Student: The target is a protein annotated as Toxin, from Campylobacterales, and what we have may be one domain of it. Its sequence is: MITYGKEKNELLKQSRGIGFEEIIAAIDAGKVLDVYDHPDQVNYSGQKIYVVEALEYVYLIPFICNEEGIFLKTIIPSRKAKKIYKGDTNV
The starting binder is a nanobody of 117 residues, and its sequence is: QVQLQESGGGLVQAGGSLRLSCAASGSDITFLYEGWYRQAPGKQRELVAVIMEDDTSYADSVKGRFTISRDNAKNTVYLQMDSLRPEDTAVYYCNAFYSRGGGVDYWGQGTQVTVSS

Here is the predicted structure of the unmutated complex.
Amino acid sequence: MITYGKEKNELLKQSRGIGFEEIIAAIDAGKVLDVYDHPDQVNYSGQKIYVVEALEYVYLIPFICNEEGIFLKTIIPSRKAKKIYKGDTNV
Amino acid sequence: QVQLQESGGGLVQAGGSLRLSCAASGSDITFLYEGWYRQAPGKQRELVAVIMEDDTSYADSVKGRFTISRDNAKNTVYLQMDSLRPEDTAVYYCNAFYSRGGGVDYWGQGTQVTVSS
Repeated sequence: MITYGKEKNELLKQSRGIGFEEIIAAIDAGKVLDVYDHPDQVNYSGQKIYVVEALEYVYLIPFICNEEGIFLKTIIPSRKAKKIYKGDTNV
Repeated sequence: QVQLQESGGGLVQAGGSLRLSCAASGSDITFLYEGWYRQAPGKQRELVAVIMEDDTSYADSVKGRFTISRDNAKNTVYLQMDSLRPEDTAVYYCNAFYSRGGGVDYWGQGTQVTVSS
């Protein structure tokens, strides 16, 4: 089960042109390129980050995972992640 | 081999400002995010600031006074430190994170910041 904040979703659509609906669709389509634990940060203890390809770009999706499901925190468009994971797509 | 080099530390009076820099060298690697940590004598290393793309996060003790930024052309991360207090005295460490392969953290050697009252 994947959930998210509805108010945050509306802000993201306005500010970044993408919402959690597109991210969830990409996850369901097997477009998770990687997952890593957040570094041991006081503010981010227990959080993980999906690297997701959606809408021909790459996004970082911080989330919390527990036994009841996954809660998505935000959507970060990432030029650096696109370079790291997708690089030159002609190769 | 990746090496991070901090600079800009020093002695400053309370209320003053310093700007720390962290330059990466030794390999053409793209870091997913960078940060600054600090460690005062006898204390554990603590997070000061993190930058990931346009998102920034700060320790509560420095919010409103410190600003992290990045110059991608110079491959350099900055920490602008304003309104410095004696309790900001510490060794400041640059950190950078490469995400593939389960993730690798790189650390600089540290630069001393001393704030006199």
How are the residues numbered, and where does the binder sit?

Tutor: Both chains are numbered sequentially from the first residue shown, so the nanobody numbers follow no antibody scheme. The structures and the binding outcomes alike are computed; they reflect how good the interface is predicted to be, and no experiment stands behind them. Whether any of these designs really binds is unknown.

In the starting model, all three CDR loops touch the target. The site mixes greasy and charged surface. Tyr36, Ile49 and Leu60 lie on strands, Pro39, Tyr44, Ile76 and Ser78 on loops, and Lys80, Ala81, Ile84 and Tyr85 on helices. From CDR1, the binder's Leu32 lies among Tyr36, Leu60, Ala81 and Ile84, while its Glu34 forms a salt bridge with Lys80. CDR2 covers the Ile76 to Lys80 stretch, and CDR3 reaches Ile84 and Tyr85. Each mutant is compared with the baseline, the best design so far.

Student: Take Y33M, in CDR1. Is this mutant predicted to bind the target less well than the baseline?

Tutor: Yes, far less well. In the baseline, the binder's Tyr33 lies against the target's Pro39. With Met33 the model can't settle on a trustworthy placement, so there are no new contacts to read. Methionine is greasy but not aromatic, and the loss of the ring that faced the proline may be what hurts. The baseline keeps Tyr33.

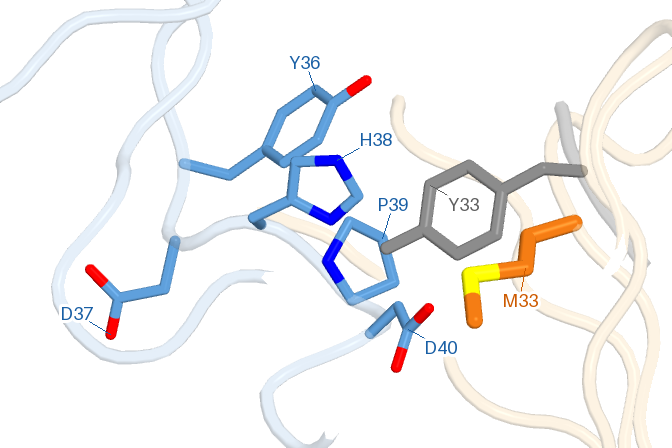
Y33M in close-up, with the old side chain in gray, the new one in orange, and target residues including Tyr36 and Pro39 in blue. In every panel, a dashed line is a polar contact in that particular model; the discussion ignores those that don't recur across predictions.

Student: Next is S57L, in CDR2. Does it weaken or strengthen the binder's predicted grip?

Tutor: It weakens the grip, by a plain margin. Ser57 of the binder sits against the target's Tyr44, and the Leu57 model is too uncertain to show what replaces that contact. Leucine is bulkier and can't hydrogen-bond through its side chain, so it may suit this spot less than a small polar residue. Ser57 stays.

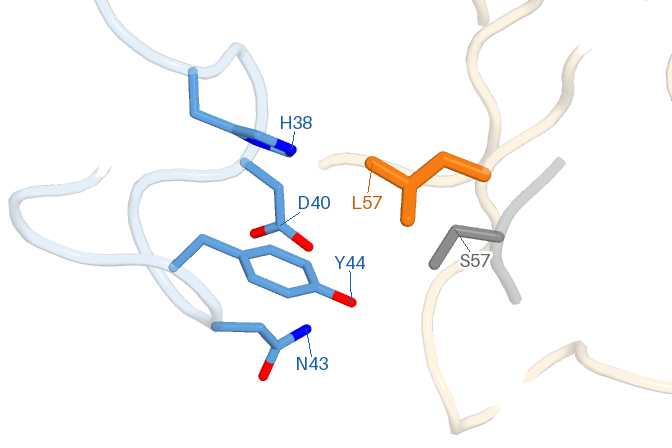
Close-up of S57L with the target's His38, Asp40, Asn43 and Tyr44.

Student: In CDR3, consider R100Y. Does the binder become less sticky toward the target in the predictions?

Tutor: Yes, less sticky, though not drastically. The binder's Arg100 side chain hydrogen-bonds to the backbone of the target's Ile84 and lies against Ile84 and Tyr85. Tyr100 still touches both residues but makes no such hydrogen bond, which may account for the drop. The baseline is unchanged.

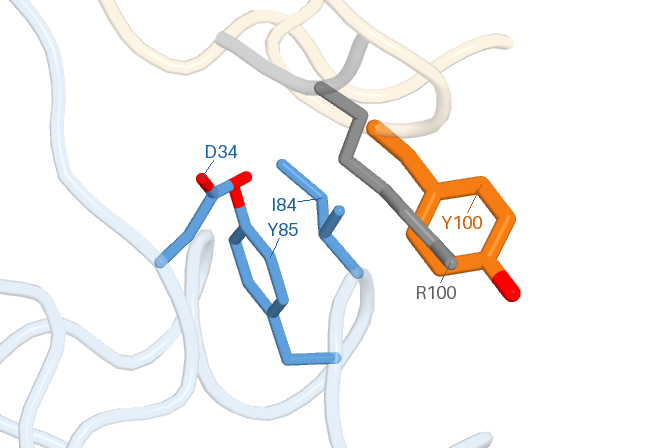
Close-up of R100Y with the target's Asp34, Ile84 and Tyr85.

Student: And E53L, in CDR2: does the mutant gain or lose predicted affinity?

Tutor: It loses affinity, and heavily. Glu53 of the binder touches the target's Ile76, Ser78 and Lys80, and its side chain hydrogen-bonds to Ser78 and to the backbone of Lys80. No reliable arrangement emerges with Leu53. Leucine's side chain can't form hydrogen bonds, so both would have to go, a likely reason for the fall. Glu53 stays.

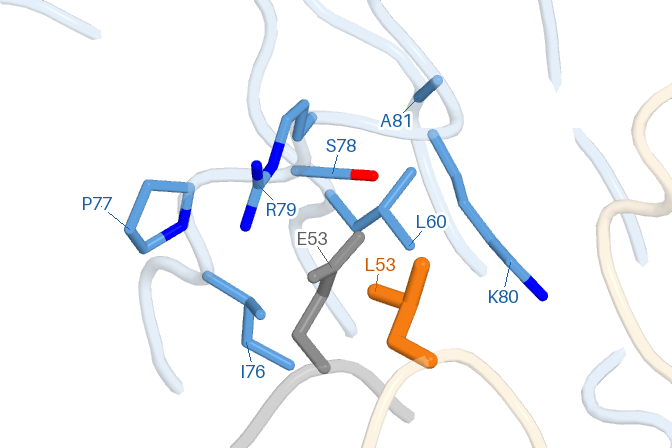
Close-up of E53L with target residues including Ile76, Ser78 and Lys80.

Student: Two positions along in CDR2 comes D55L. Is it expected to bind less well than the baseline?

Tutor: No, it is predicted to bind better. Asp55 of the binder rests against the target's Ile76, and Leu55 rests against the same residue. A greasy side chain is a more natural partner for isoleucine than a charged one, which probably helps. The binder's Met52 also picks up a contact with the target's Pro39. D55L is carried forward, so the baseline now has Leu55.

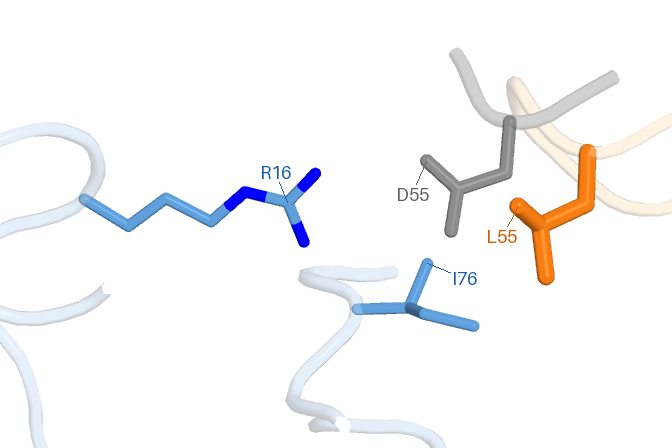
Close-up of D55L with the target's Arg16 and Ile76.

Student: On that baseline, does Y33Q weaken or strengthen the modelled grip?

Tutor: It weakens it severely. Tyr33 of the binder now touches the target's Tyr36 as well as Pro39. The Gln33 model gives no placement worth trusting. Glutamine is polar and has no ring, so it is probably a poor match for a tyrosine and a proline. Like Y33M, this substitution removes the aromatic group, and it is dropped too.

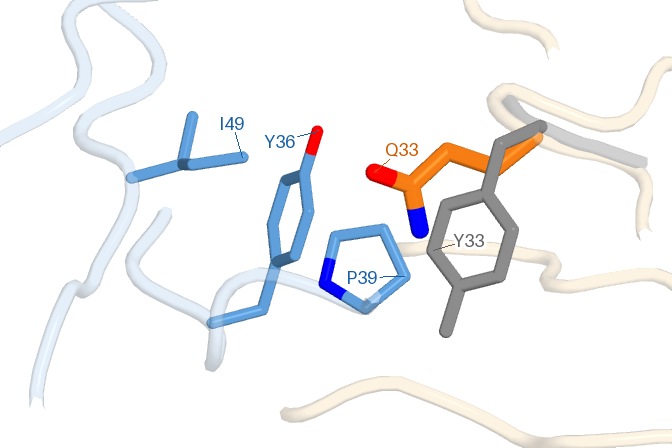
Close-up of Y33Q with the target's Tyr36, Pro39 and Ile49.

Student: What about S99W, in CDR3? Is the mutant computed to be less sticky?

Tutor: Yes, far less sticky. Ser99 of the binder makes a hydrogen bond to the target's Tyr85. With Trp99, the position of the binder on the target becomes unclear, so the fate of that bond can't be read. Tryptophan is much larger than serine, and the likeliest problem is lack of room. Ser99 is kept.

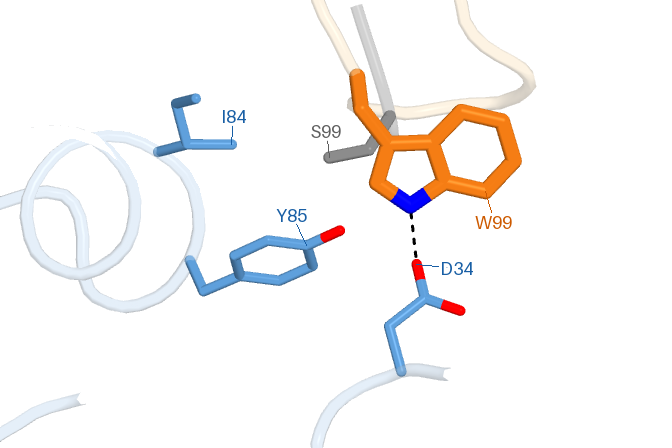
Close-up of S99W with the target's Asp34, Ile84 and Tyr85.

Student: Position 53 comes up again with E53F. Does it gain or lose predicted affinity?

Tutor: It loses affinity, again by a wide margin. The baseline's Glu53 still has its hydrogen bonds to the target's Ser78 and to the backbone of Lys80. Phe53, like Leu53, leaves the model without a dependable interface. Neither side chain can hydrogen-bond, which fits the idea that this position needs a polar partner for the target. The baseline stands.

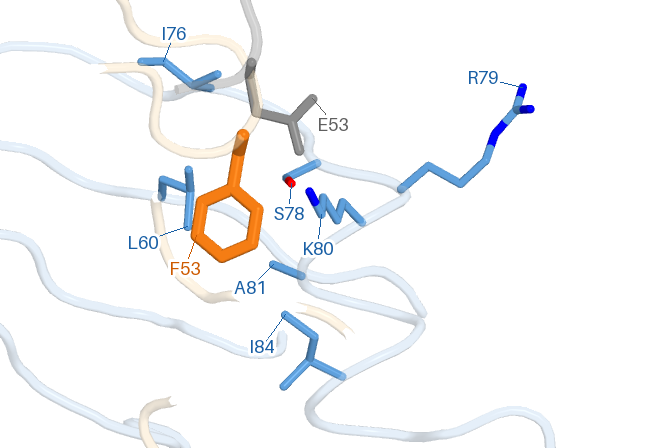
Close-up of E53F with target residues including Ile76, Ser78 and Lys80.

Student: Then S99E. Is it predicted to bind less well than the baseline?

Tutor: Yes, much less well. The serine's hydrogen bond to the target's Tyr85 is again what is at stake, and again the model finds no convincing placement to replace it. Glutamate is both larger than serine and negatively charged; either change could be unwelcome, and this mutant can't separate them. Ser99 remains.

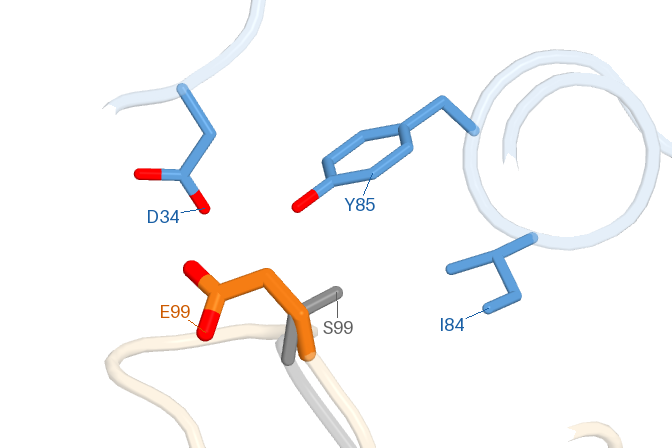
Close-up of S99E with the target's Asp34, Ile84 and Tyr85.

Student: Does R100S weaken or strengthen the predicted grip?

Tutor: It strengthens it. In the current baseline, the binder's Arg100 only grazes the target's Ile84 and Thr89, and Ser100 makes similarly light contact with Asp34, Ile84 and Tyr85. The gains come next door: Ser99 hydrogen-bonds to the target's Asp34 and, through its backbone, to Tyr85, while Gly101's backbone bonds to Asp34.

There are losses too. Leu32 leaves Leu60, Glu34 gives up its salt bridge with Lys80, and Glu53 no longer touches Lys80. Perhaps the smaller serine lets CDR3 sit closer. R100S joins D55L in the baseline.

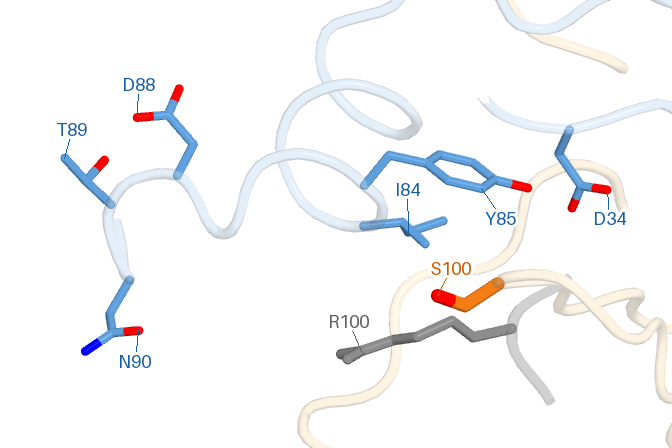
Close-up of R100S with target residues including Asp34, Ile84, Tyr85 and Thr89.

Student: With Ser100 in place, does S99T make the binder less sticky in the predictions?

Tutor: Yes, less sticky, by a plain margin. Thr99 keeps both the hydrogen bond to the target's Asp34 and the backbone hydrogen bond to Tyr85. The one listed loss is elsewhere, where the binder's Met52 leaves Pro39. The contacts don't really explain the result; threonine's slightly larger side chain may fit less easily. Ser99 stays.

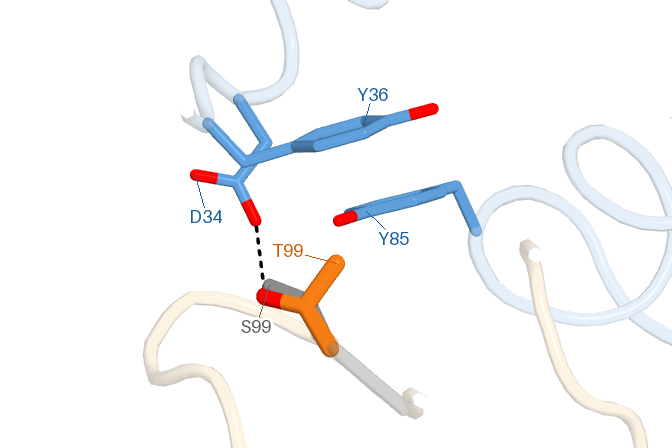
Close-up of S99T with the target's Asp34, Tyr36 and Tyr85.

Student: And S99D: is affinity predicted to be gained or lost?

Tutor: Lost, and by a lot. Asp99 keeps the backbone hydrogen bond to the target's Tyr85, but the bond to Asp34 is replaced by two negative charges close together. That repulsion is the probable cause. Met52 also loses its contact with Pro39, as it does in the milder S99T mutant. The substitution is not kept.

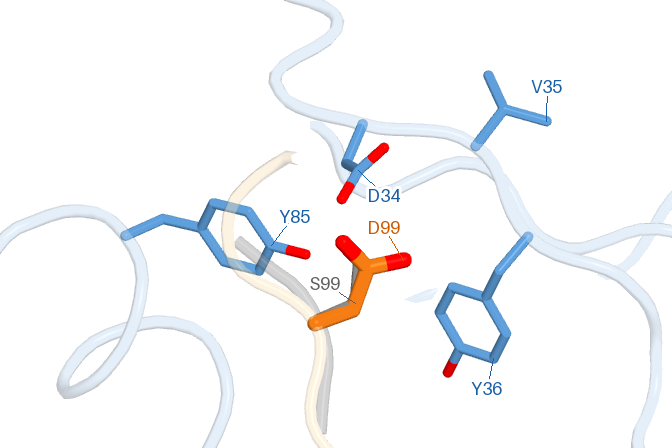
Close-up of S99D with the target's Asp34, Val35, Tyr36 and Tyr85.

Student: Turning to CDR1, is E34R expected to bind less well than the baseline?

Tutor: Yes, far less well. Glu34 of the binder now just brushes the target's Lys80, its earlier salt bridge gone. Arg34 yields no interface the model is sure of. It would place a positive charge where the target already has one, and repulsion is a reasonable guess at the trouble. Glu34 stays.

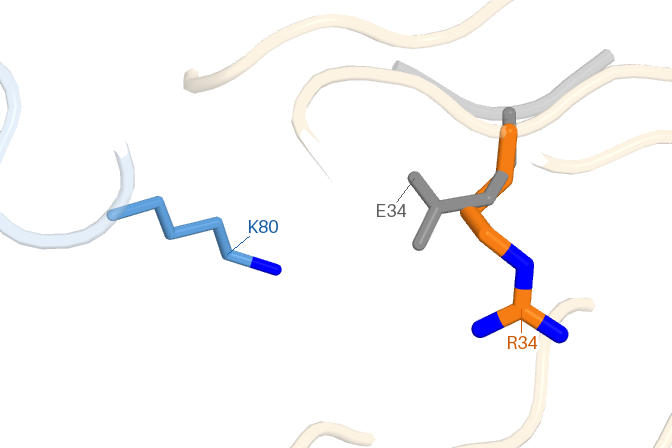
Close-up of E34R with the target's Lys80.

Student: Does Y33V weaken or strengthen the computed grip?

Tutor: It weakens it greatly. Here the model does show the new contacts: Val33 still rests against the target's Pro39 but no longer reaches Tyr36. Valine is smaller and has no ring, so it probably covers too little of this patch. Methionine, glutamine and valine have now all fared very badly here, and Tyr33 is retained.

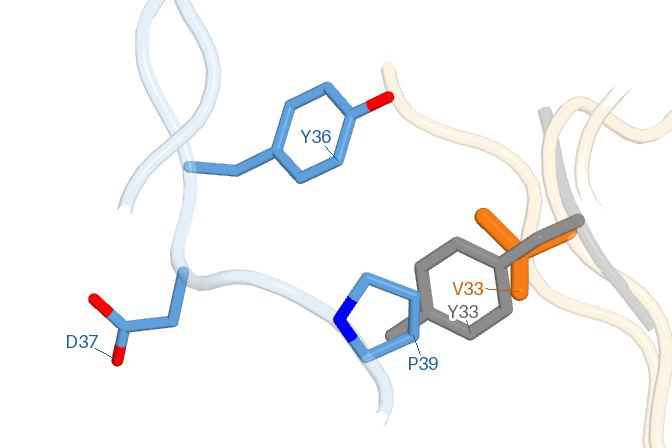
Close-up of Y33V with the target's Tyr36, Asp37 and Pro39.

Student: In CDR3, does Y98R leave the binder less sticky, according to the model?

Tutor: No, it is predicted to be stickier. Tyr98 of the binder lies against the target's Ile84, and Arg98 does the same. Around it, Thr30 gains a contact with Lys83 and Leu32 gains one with Tyr85, while Met52 loses Pro39. Those added contacts may contribute, but nothing shows why arginine itself should be better. Y98R is carried forward, giving a baseline with Leu55, Arg98 and Ser100.

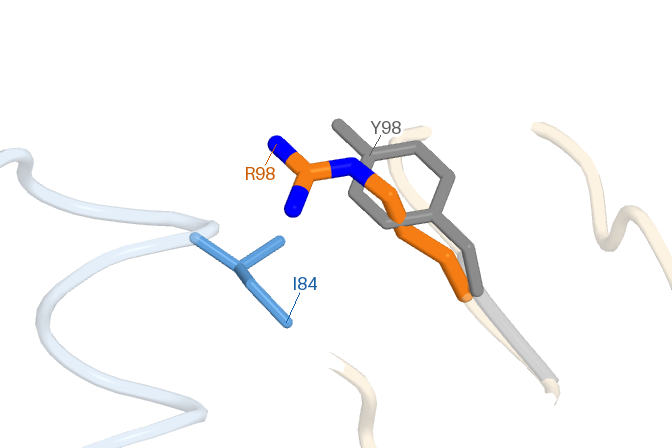
Close-up of Y98R with the target's Ile84.

Student: S99T returns, now beside Arg98. Does it gain or lose predicted affinity?

Tutor: It loses affinity, plainly but not hugely. Thr99 once more keeps the hydrogen bond to the target's Asp34 and the backbone one to Tyr85. This time the listed loss is Leu32's contact with Tyr85. The preserved bonds can't account for the drop, so a slightly tight fit remains only a guess. Ser99 holds its place.

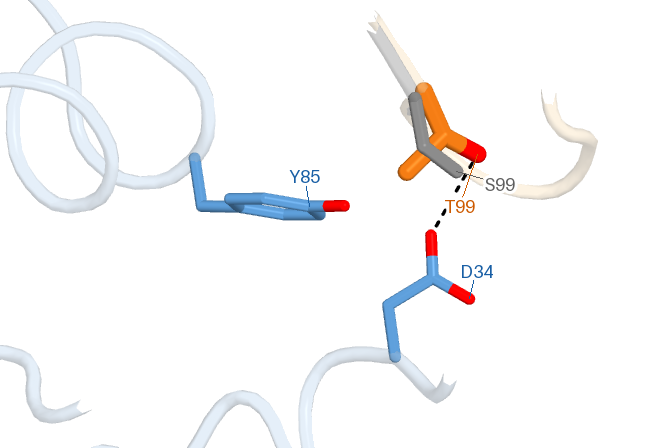
Close-up of S99T beside Arg98, with the target's Asp34 and Tyr85.

Student: What of L32I, in CDR1? Is it predicted to bind less well than the baseline?

Tutor: Yes, far less well. Leu32 of the binder sits among the target's Tyr36, Ala81, Ile84 and Tyr85. Ile32 keeps the first three and loses Tyr85, although Ser99 gains a hydrogen bond to that tyrosine. Isoleucine is just as greasy as leucine, so the different shape of its side chain may be the issue. One lost contact seems little to explain so large a drop. Leu32 stays.

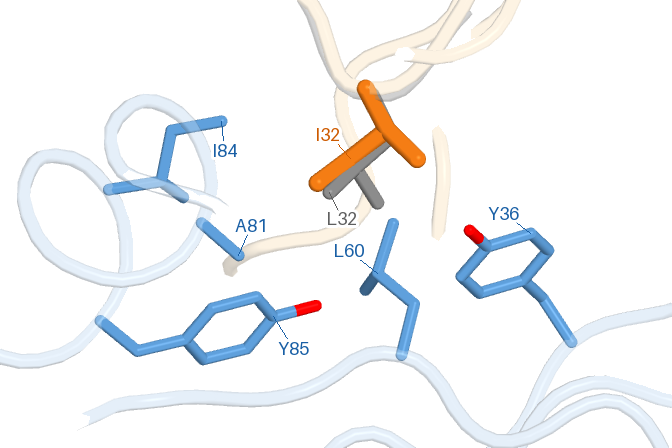
Close-up of L32I with target residues including Tyr36, Ala81, Ile84 and Tyr85.

Student: Does R98K weaken or strengthen the predicted grip?

Tutor: It weakens it, by a plain margin. Lys98 rests against the target's Ile84 just as Arg98 does, and no other contact is listed as changing. Both side chains are positively charged, so charge alone can't be what favors arginine. The contacts leave the difference unexplained. Arg98 is kept.

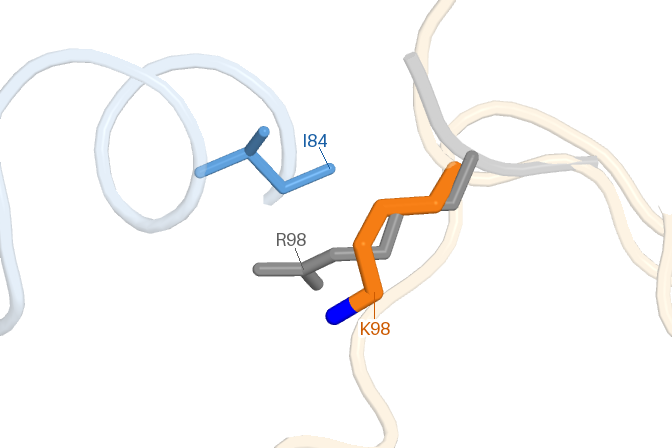
Close-up of R98K with the target's Ile84.

Student: And L32S: is the binder predicted to be less sticky?

Tutor: Yes, less sticky, though the drop is smaller than for L32I. Ser32 just skims the target's Tyr36 and Ile84, losing Ala81 and Tyr85. A small polar side chain probably fills this greasy pocket poorly.

The neighbors rearrange. Met52 swaps Tyr36 for Pro39, while Ser99 touches Tyr36 and hydrogen-bonds to Tyr85, but gives up its bond to Asp34 and its backbone bond to Tyr85. Leu32 stays in the baseline.

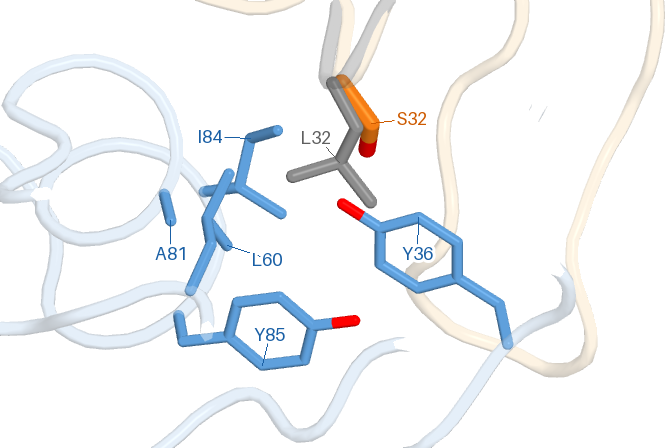
Close-up of L32S with target residues including Tyr36, Ala81, Ile84 and Tyr85.

Student: Which design stands as the best overall, and what does its interface look like?

Tutor: It is the baseline carrying D55L, R100S and Y98R, predicted to bind far better than the start. The model is confident of its interface. Besides the contacts already described, the binder's Asp54 forms a salt bridge with the target's Arg16, Ser57 hydrogen-bonds to Asp40, and Asn72, in the framework, hydrogen-bonds to Lys80. One blemish is the framework's Arg70, which lies near Lys80 with the same charge. The full sequence is: QVQLQESGGGLVQAGGSLRLSCAASGSDITFLYEGWYRQAPGKQRELVAVIMEDLTSYADSVKGRFTISRDNAKNTVYLQMDSLRPEDTAVYYCNAFRSSGGGVDYWGQGTQVTVSS

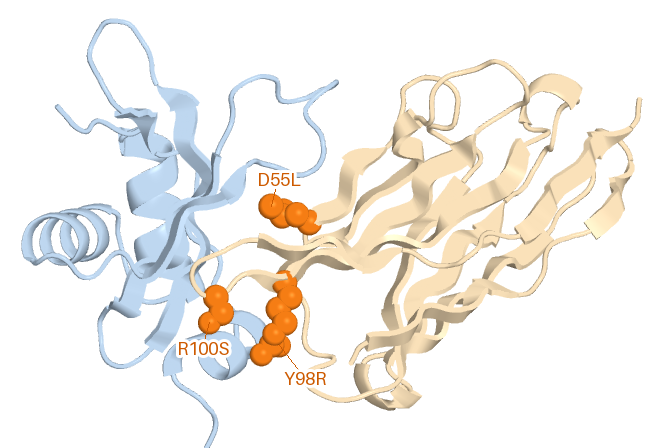
The whole final complex, with the target in pale blue, the binder in pale orange, and the side chains that differ from the start as orange spheres.

Student: So what does this target want from a binder?

Tutor: The predictions favor an aromatic residue at 33, against the target's Tyr36 and Pro39; all three non-aromatic replacements do very badly. They favor leucine at 32, among Tyr36, Ala81, Ile84 and Tyr85. Neither the similar isoleucine nor the small, polar serine will do, and the worse showing of isoleucine isn't fully explained.

At 53, keep glutamate, which can hydrogen-bond to Ser78; leucine and phenylalanine both fail there. At 55, a greasy side chain suits Ile76 better than aspartate does. At 57, small and polar looks better than leucine, on the evidence of one mutant.

At 99, keep serine, close to Asp34 and Tyr85. Avoid bulk and negative charge, and note that even threonine costs something. At 100, serine is favored over arginine, perhaps because it lets its neighbors bond; tyrosine lost to arginine, but on an earlier baseline. At 98, arginine is favored over both tyrosine and lysine, for reasons the contacts don't reveal.

Finally, mind the charges. Lys80 makes a positive residue at 34 a poor prospect, and Asp34 of the target does the same for a negative one at 99.